Client: The target is a bacterial protein containing a uracil-DNA glycosylase-like domain, and the site spans helices and neighboring loops.

Target sequence: MFSNKVLRFLFNLKLPFALQNGVEVLDAHQRKDVQQACTAFYKKYYNDNSKRHTLIGINPGRFGGGITGIPFTDPIRLEKNCGINNDFQKKQELSSVFIYDMIDAYGGSEAFYKHFYITAMSPLGFIRNGKNLNYYDDKVLLKDIQPFIIDCMQQQIDFGLKTDVCFCIGEGENLKYLQKLNNEHKWFNRIETLPHPRFVMQYRLKRKEEFIESYISKLKSVV

Starting minibinder, 65 residues: MEYTIDENNPDLTVMEQLYALYQRLRAEGKMTAEEAIEVVFDLGGKHLDFDPFDEFVEKYGLKKQ

Modelled complex:
């Protein structure tokens, strides 16, 4: 079952070393309440052997995947859009709002997760001085975790992901780094781009529906 | 009119090119700050993730949408 492969991967995520320069790991999956939520989510949508296309974000943030352990899924979306009751602190993540507005327009969570798996370049998040840190914001961090990033991508591909195309979420440094690693490891034949949900929600909010339509057009082209 | 970013520019980063574009669009009073931001962010969104836009907004004392 695809769900069991994902859950095993998530619950065994570990960095074998301490990070430098005051960087701390945001690792939600060690908490029992997070494990229960992830088990409910992945068994609801991924309890089959279907091959899926992949959307690849940056890394978990403090208010979405950093709380629930589920990419782009804050506690409110987990309850409202996924129907999974939870006692997490009610935090809202703008990226999660956009992604689930897009998922609703696609046809709902069941229809979307039937065809798509969401992950990130780093499945673990990072914090420095109480703030989110992207994996590419610190060169020492990136160098230290590159083997982890590579190993995580390879393990997830081995779940049975489709490798003809992936969808990179973010058109800047996340895309450049994914292209670099993909040129070396040949994971995917082609990389399509999607603008980052936080860019849309913070700086293009009046055009949100236009970006949703673009997402759906690209995603449906592979189904 | 189409505007472009040269990611291989040896002298200017993507952000420096966007700053220069913003200043050019604001020059001569052709565009309001809001109009210039629409152009700059439409172009920039094809080359950047999200966090450099916070720096742009702070640099020019602008408001988020």

How do they meet?

Consultant: Every structure and effect on binding here comes from computation, not measurement. The target offers an aromatic patch, Phe199 and Tyr203, flanked by Arg198 and Arg204, along with acidic Asp137 and Glu173 and accessible backbone around Gly172. The binder engages it mainly through its second and third helices and the loop between them.

Client: What does Pro52→Arg do in the binder's third helix?

Consultant: It is expected to help. Proline has no steady partner, whereas arginine forms salt bridges with target Asp137 and Glu173, probably satisfying an unused polar patch. This design becomes the running best.

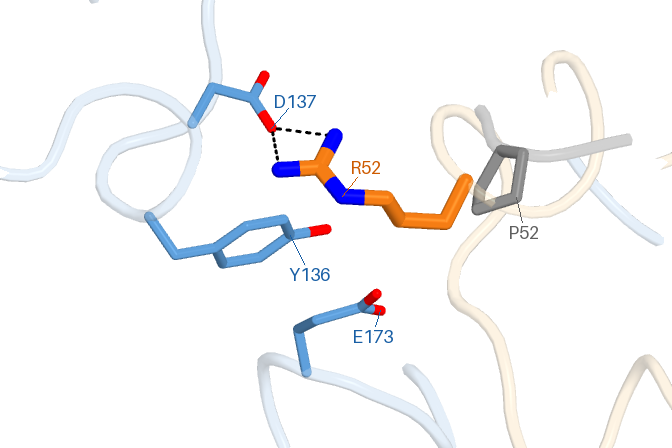
Pro52→Arg near target Asp137 and Glu173, with the old side chain gray, the new one orange and target residues blue. Throughout, dashed lines are the polar contacts of just the one model drawn; only those that persist from model to model count as bonds in the text.

Client: How about adding Glu38→Asp in the second helix and Phe50→Ile in the third?

Consultant: That is a large predicted gain, and both swaps carry forward. Asp38 retains the bonds to target Arg204. Where phenylalanine touches only target Arg198, isoleucine also meets His196, Phe199 and Tyr203, and binder Asp51 and Asp54 gain salt bridges to Arg198. The compact side chain may seat the helix better, though neither swap is isolated.

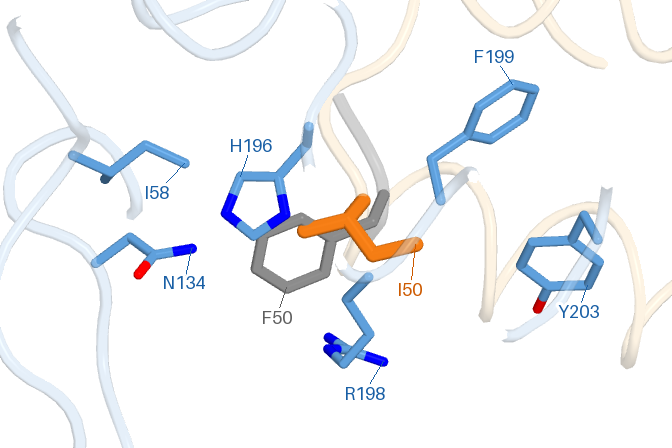
Phe50→Ile among target His196, Arg198, Phe199 and Tyr203.

Client: And Ile50→Phe with Lys64→Pro in the binder's tail?

Consultant: This design is predicted to bind worse. Position 64 touches target Tyr203 either way, but position 50 loses that ring, and binder Asp51 loses its bridge to target Arg198. That hints at a preference for isoleucine, without clearing the proline.

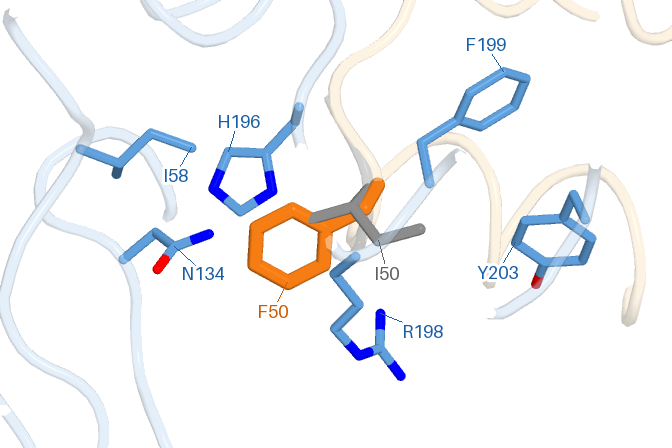
Ile50→Phe with target Ile58, His196, Arg198, Phe199 and Tyr203.

Client: What about Glu7→Gln in an early loop, with Phe41→Thr in the second helix?

Consultant: Predicted binding is about the same, so the running best stands. Gln7 gives up the salt bridge to target Lys176. Thr41 trades contact with target Tyr203 and Arg204 for a hydrogen bond to Arg204. Either the lost contacts matter little or the new bond offsets them.

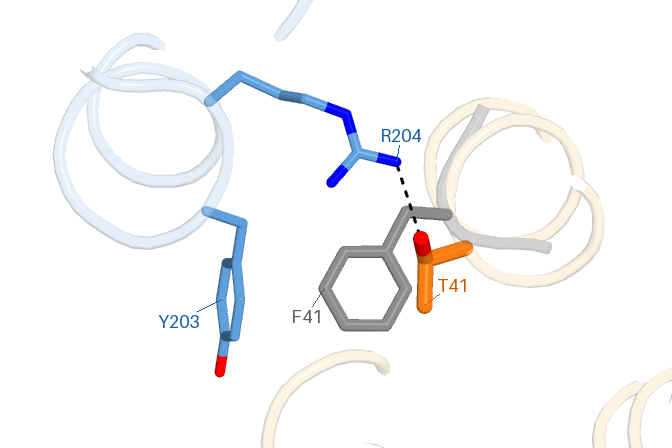
Phe41→Thr beside target Tyr203 and Arg204.

Client: What happens with Asp49→Trp, in the loop between those helices?

Consultant: It is expected to hurt greatly. Aspartate nestles against target Ile58 and hydrogen-bonds to Tyr136 and the backbone of Gly172, Glu173 and Asn174. With tryptophan, the binder cannot be placed reliably. A bulky ring presumably cannot replace a small carboxylate in this polar niche.

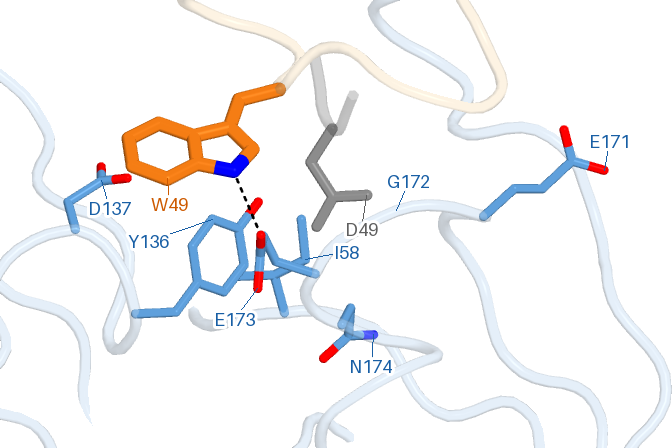
Asp49→Trp with target Ile58, Tyr136 and Glu171 through Asn174.

Client: And Gly45→Pro, in the second helix?

Consultant: The swap is computed to be favorable and joins the running best. Glycine only grazes target Glu171 and Phe199, while proline rests against Phe199. Its ring adds nonpolar surface and may also steady the backbone.

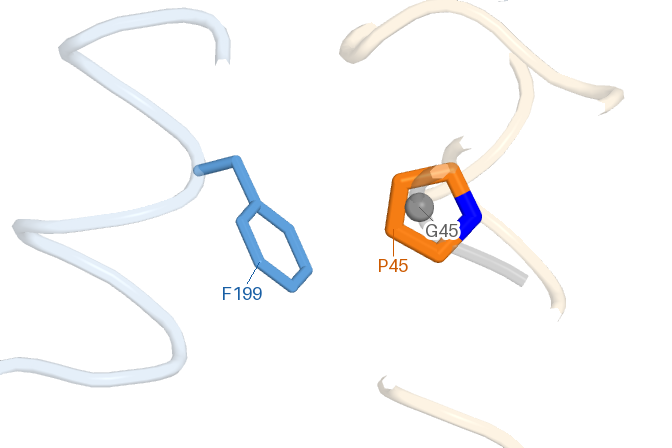
Gly45→Pro next to target Phe199.

Client: Does Arg52→His change anything?

Consultant: It is computed to be roughly neutral, and arginine stays. Histidine replaces the salt bridges to target Asp137 and Glu173 with hydrogen bonds and leans on Tyr136. Hydrogen bonding appears sufficient here.

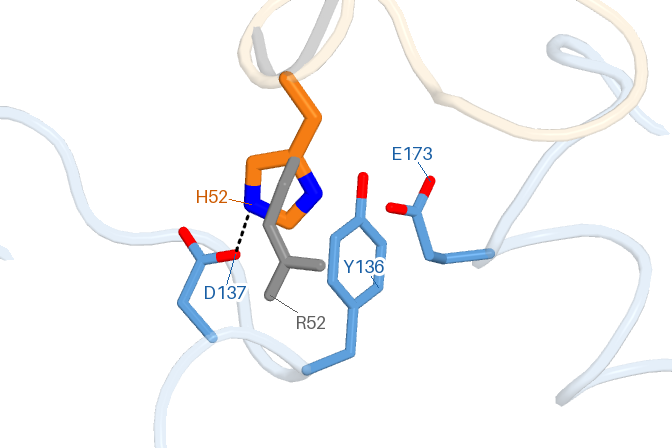
Arg52→His with target Tyr136, Asp137 and Glu173.

Client: How does Pro45→Val fare?

Consultant: It is predicted to weaken binding. Both residues contact target Phe199, so the contacts don't explain the difference. Proline's shape or rigidity may matter.

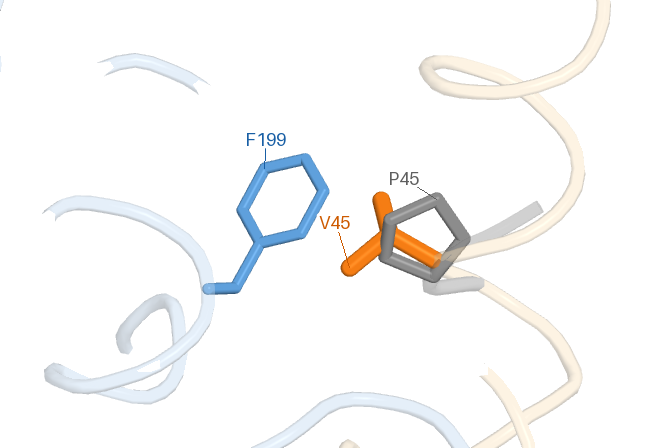
Pro45→Val beside target Phe199.

Client: What of Phe53→Arg, in the third helix?

Consultant: That is a large predicted loss. Phenylalanine lies against target Phe199 and Tyr203, and the arginine design has no dependable bound arrangement. A charged group likely suits that aromatic patch poorly, especially with target arginines nearby.

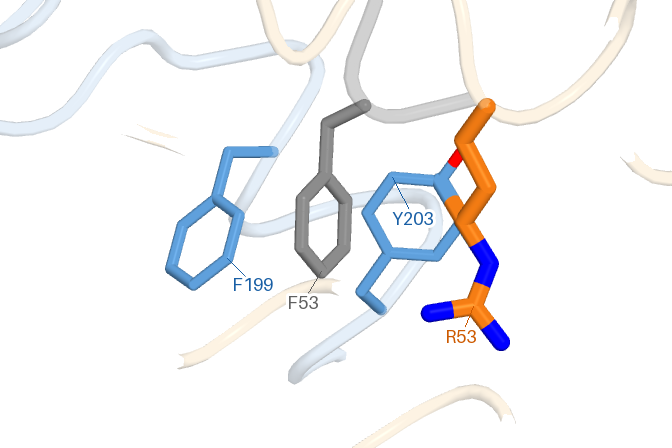
Phe53→Arg with target Phe199 and Tyr203.

Client: And Asp49→Glu?

Consultant: It is computed to be unfavorable. Glutamate still bonds to the target backbone, now including Glu171, but loses the hydrogen bond to Tyr136. Binder Asp54 also loses its bond to target Gln202. With charge unchanged, the extra length is the likely problem.

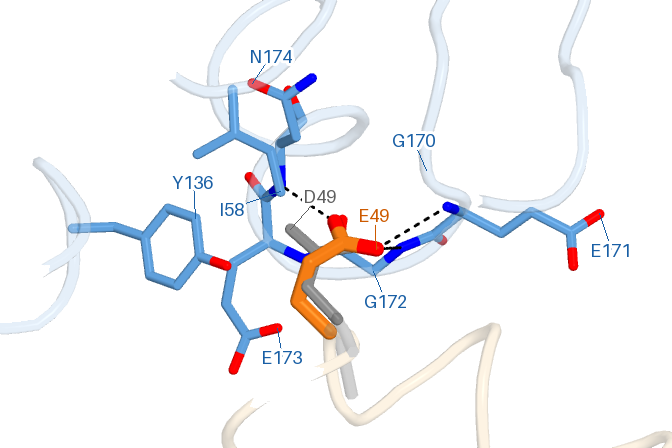
Asp49→Glu with target Tyr136 and Gly170 through Asn174.

Client: What about Glu7→Ala together with Phe53→Leu?

Consultant: The pair is expected to hurt. Alanine drops the salt bridge to target Lys176, while leucine still reaches target Phe199 and Tyr203. Since the Gln7 design tolerates losing that bridge, the missing aromatic ring is a plausible cause, but the swaps are not separated.

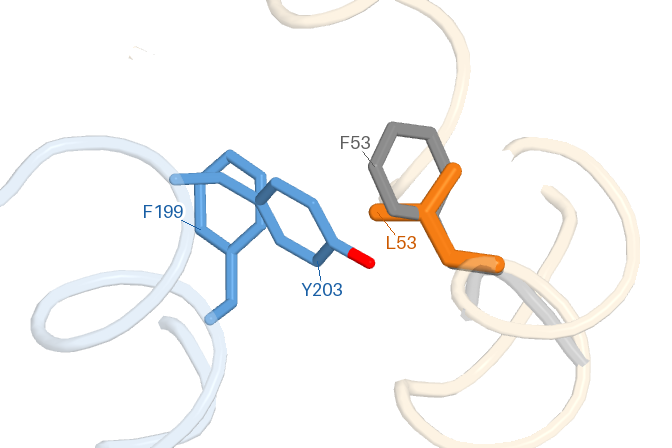
Phe53→Leu beside target Phe199 and Tyr203.

Client: What does Asp51→Asn do in the third helix?

Consultant: It is predicted to weaken binding sharply. Aspartate hydrogen-bonds to target Asn134 and pairs with Arg198. Asparagine instead hydrogen-bonds to target Asp137 and Arg198, and binder Asp49 slips off target Ile58. Size hardly changes, which suggests the negative charge matters.

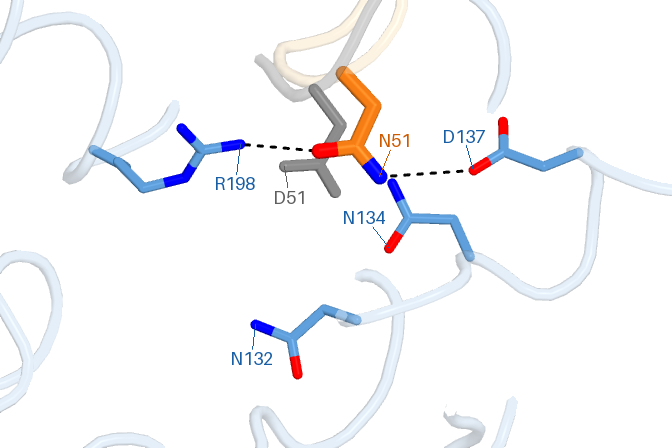
Asp51→Asn with target Asn134, Asp137 and Arg198.

Client: And Lys46→Pro, in the second helix?

Consultant: This design is predicted to bind far worse. Either residue merely brushes target Glu171, Gly172 and Lys176. However, binder Asp49 loses contact with target Ile58, its bond to Gly172 and one to Glu173. Proline lacks a backbone amide hydrogen and may distort the approach to the binder's loop.

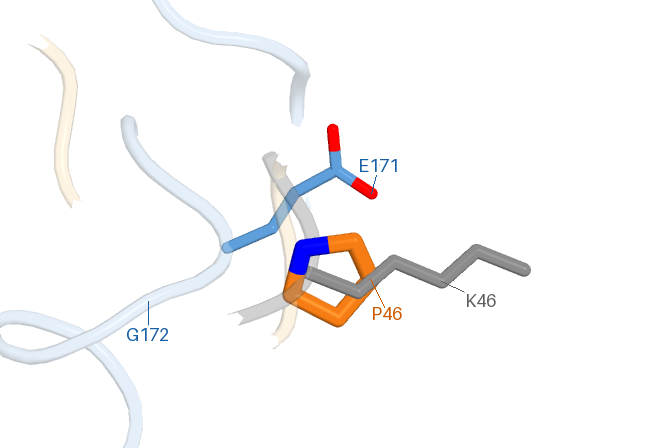
Lys46→Pro near target Glu171 and Gly172.

Client: How about Asp51→Tyr with Val57→Ala, both in the third helix?

Consultant: Together they are computed to be strongly unfavorable. No trustworthy complex emerges, so new contacts are unknown. The swaps remove the carboxylate serving target Asn134 and Arg198 and trim a side chain touching target Tyr203. Either could contribute.

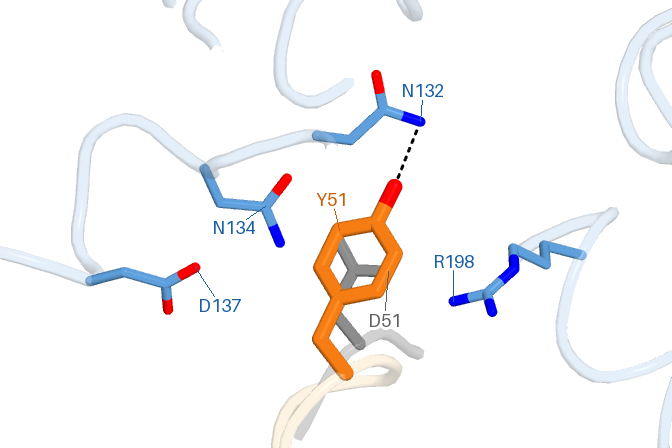
Asp51→Tyr with target Asn134, Asp137 and Arg198.

Client: What about Arg52→Asn?

Consultant: Little change is predicted, so the running best keeps arginine. Asparagine hydrogen-bonds to arginine's salt-bridge partners, target Asp137 and Glu173. As with histidine, a positive charge seems optional.

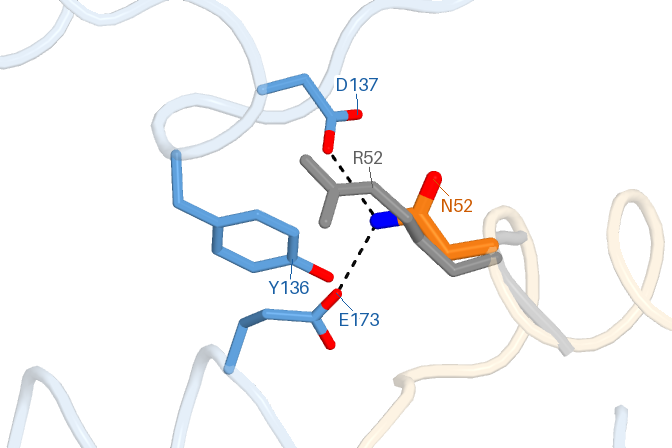
Arg52→Asn near target Tyr136, Asp137 and Glu173.

Client: And Asp51→Glu?

Consultant: It is a predicted loss. Glutamate keeps both the hydrogen bond to target Asn134 and the salt bridge to Arg198, so the contacts offer no explanation. A longer, more flexible chain may cost more to hold in place.

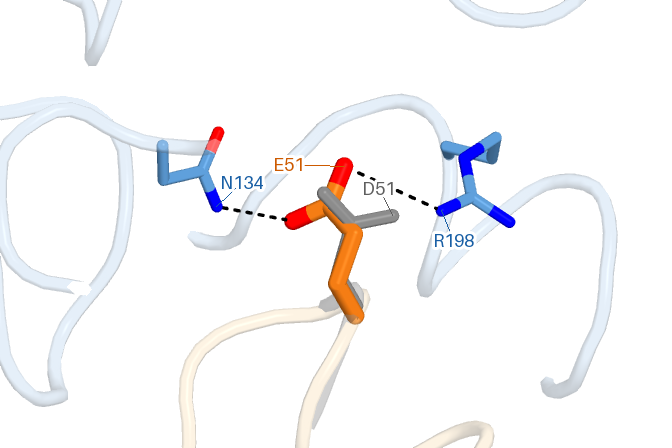
Asp51→Glu beside target Asn134 and Arg198.

Client: What comes of Lys46→Gln with Arg52→Glu?

Consultant: They are expected to hurt badly. Position 46 remains peripheral, but Glu52 loses the bridges to target Asp137 and Glu173, and binder Asp49 loses contact with target Ile58. Repulsion between acids is a reasonable inference, though Gln46 may share responsibility.

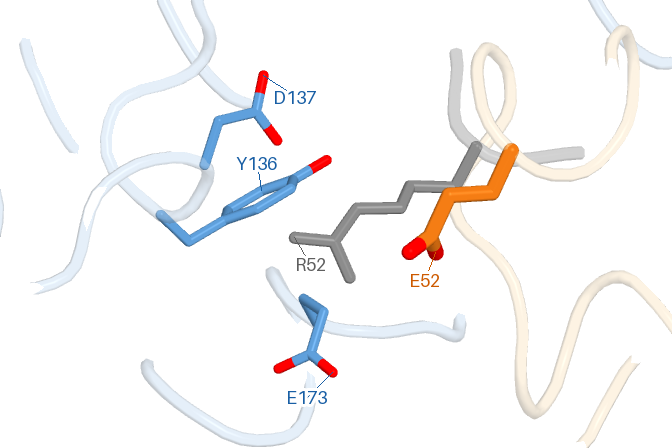
Arg52→Glu with target Tyr136, Asp137 and Glu173.

Client: And Ile50→Phe with Arg52→Glu?

Consultant: This design is predicted to bind much worse. Glu52 again finds no steady partner, Phe50 misses target Tyr203, and binder Asp49 loses its hold on target Ile58 and Gly172. A new bridge from binder Asp38 to target Arg207 apparently cannot compensate. Each swap's share is unresolved.

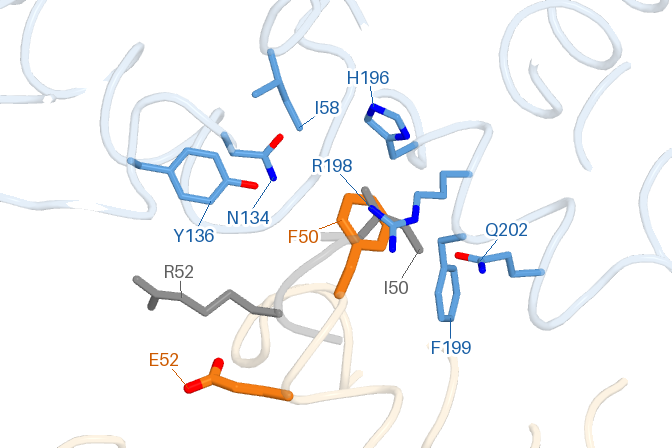
Ile50→Phe and Arg52→Glu with target Ile58, Tyr136, His196, Arg198 and Phe199.

Client: Which design is best overall?

Consultant: The one carrying Glu38→Asp, Gly45→Pro, Phe50→Ile and Pro52→Arg. It is predicted to bind far better than the start, with a confidently modelled interface.

Final sequence: MEYTIDENNPDLTVMEQLYALYQRLRAEGKMTAEEAIDVVFDLGPKHLDIDRFDEFVEKYGLKKQ

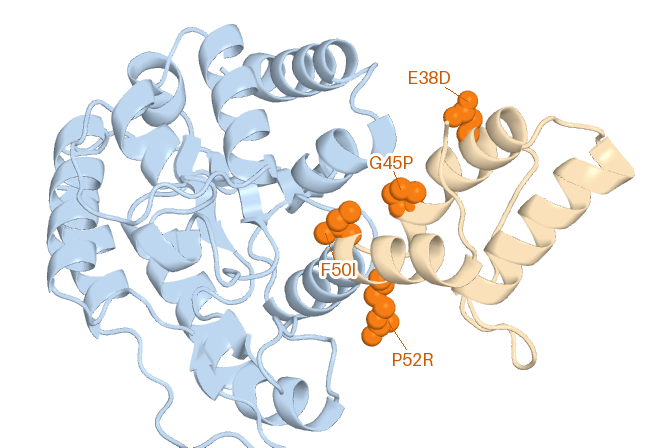
The final complex, with the target pale blue, the binder pale orange and side chains that differ from the start as orange spheres.

Client: So what does this target want from a binder?

Consultant: The predictions favor an interface centered on binder positions 49 to 53. Two short acids anchor it: Asp49 against target Tyr136 and the backbone around Gly172, and Asp51 against target Asn134 and Arg198. Even glutamate falls short at either position.

Over target Phe199 and Tyr203, they favor nonpolar cover from binder Pro45, Phe53 and probably Ile50. Position 52 appears to need a hydrogen-bond donor for target Asp137 and Glu173, with arginine, histidine and asparagine serving about equally. Around this core, binder Asp38 and Asp42 pair with target Arg204, and binder Asp54 with target Arg198, though their individual worth is untested. Binder positions 7 and 41 look more tolerant.

The predictions argue against bulk at 49, losing the charge at 51, arginine at 53 and probably an acid at 52. Proline depends on placement: it is favored at 45 and strongly disfavored at 46.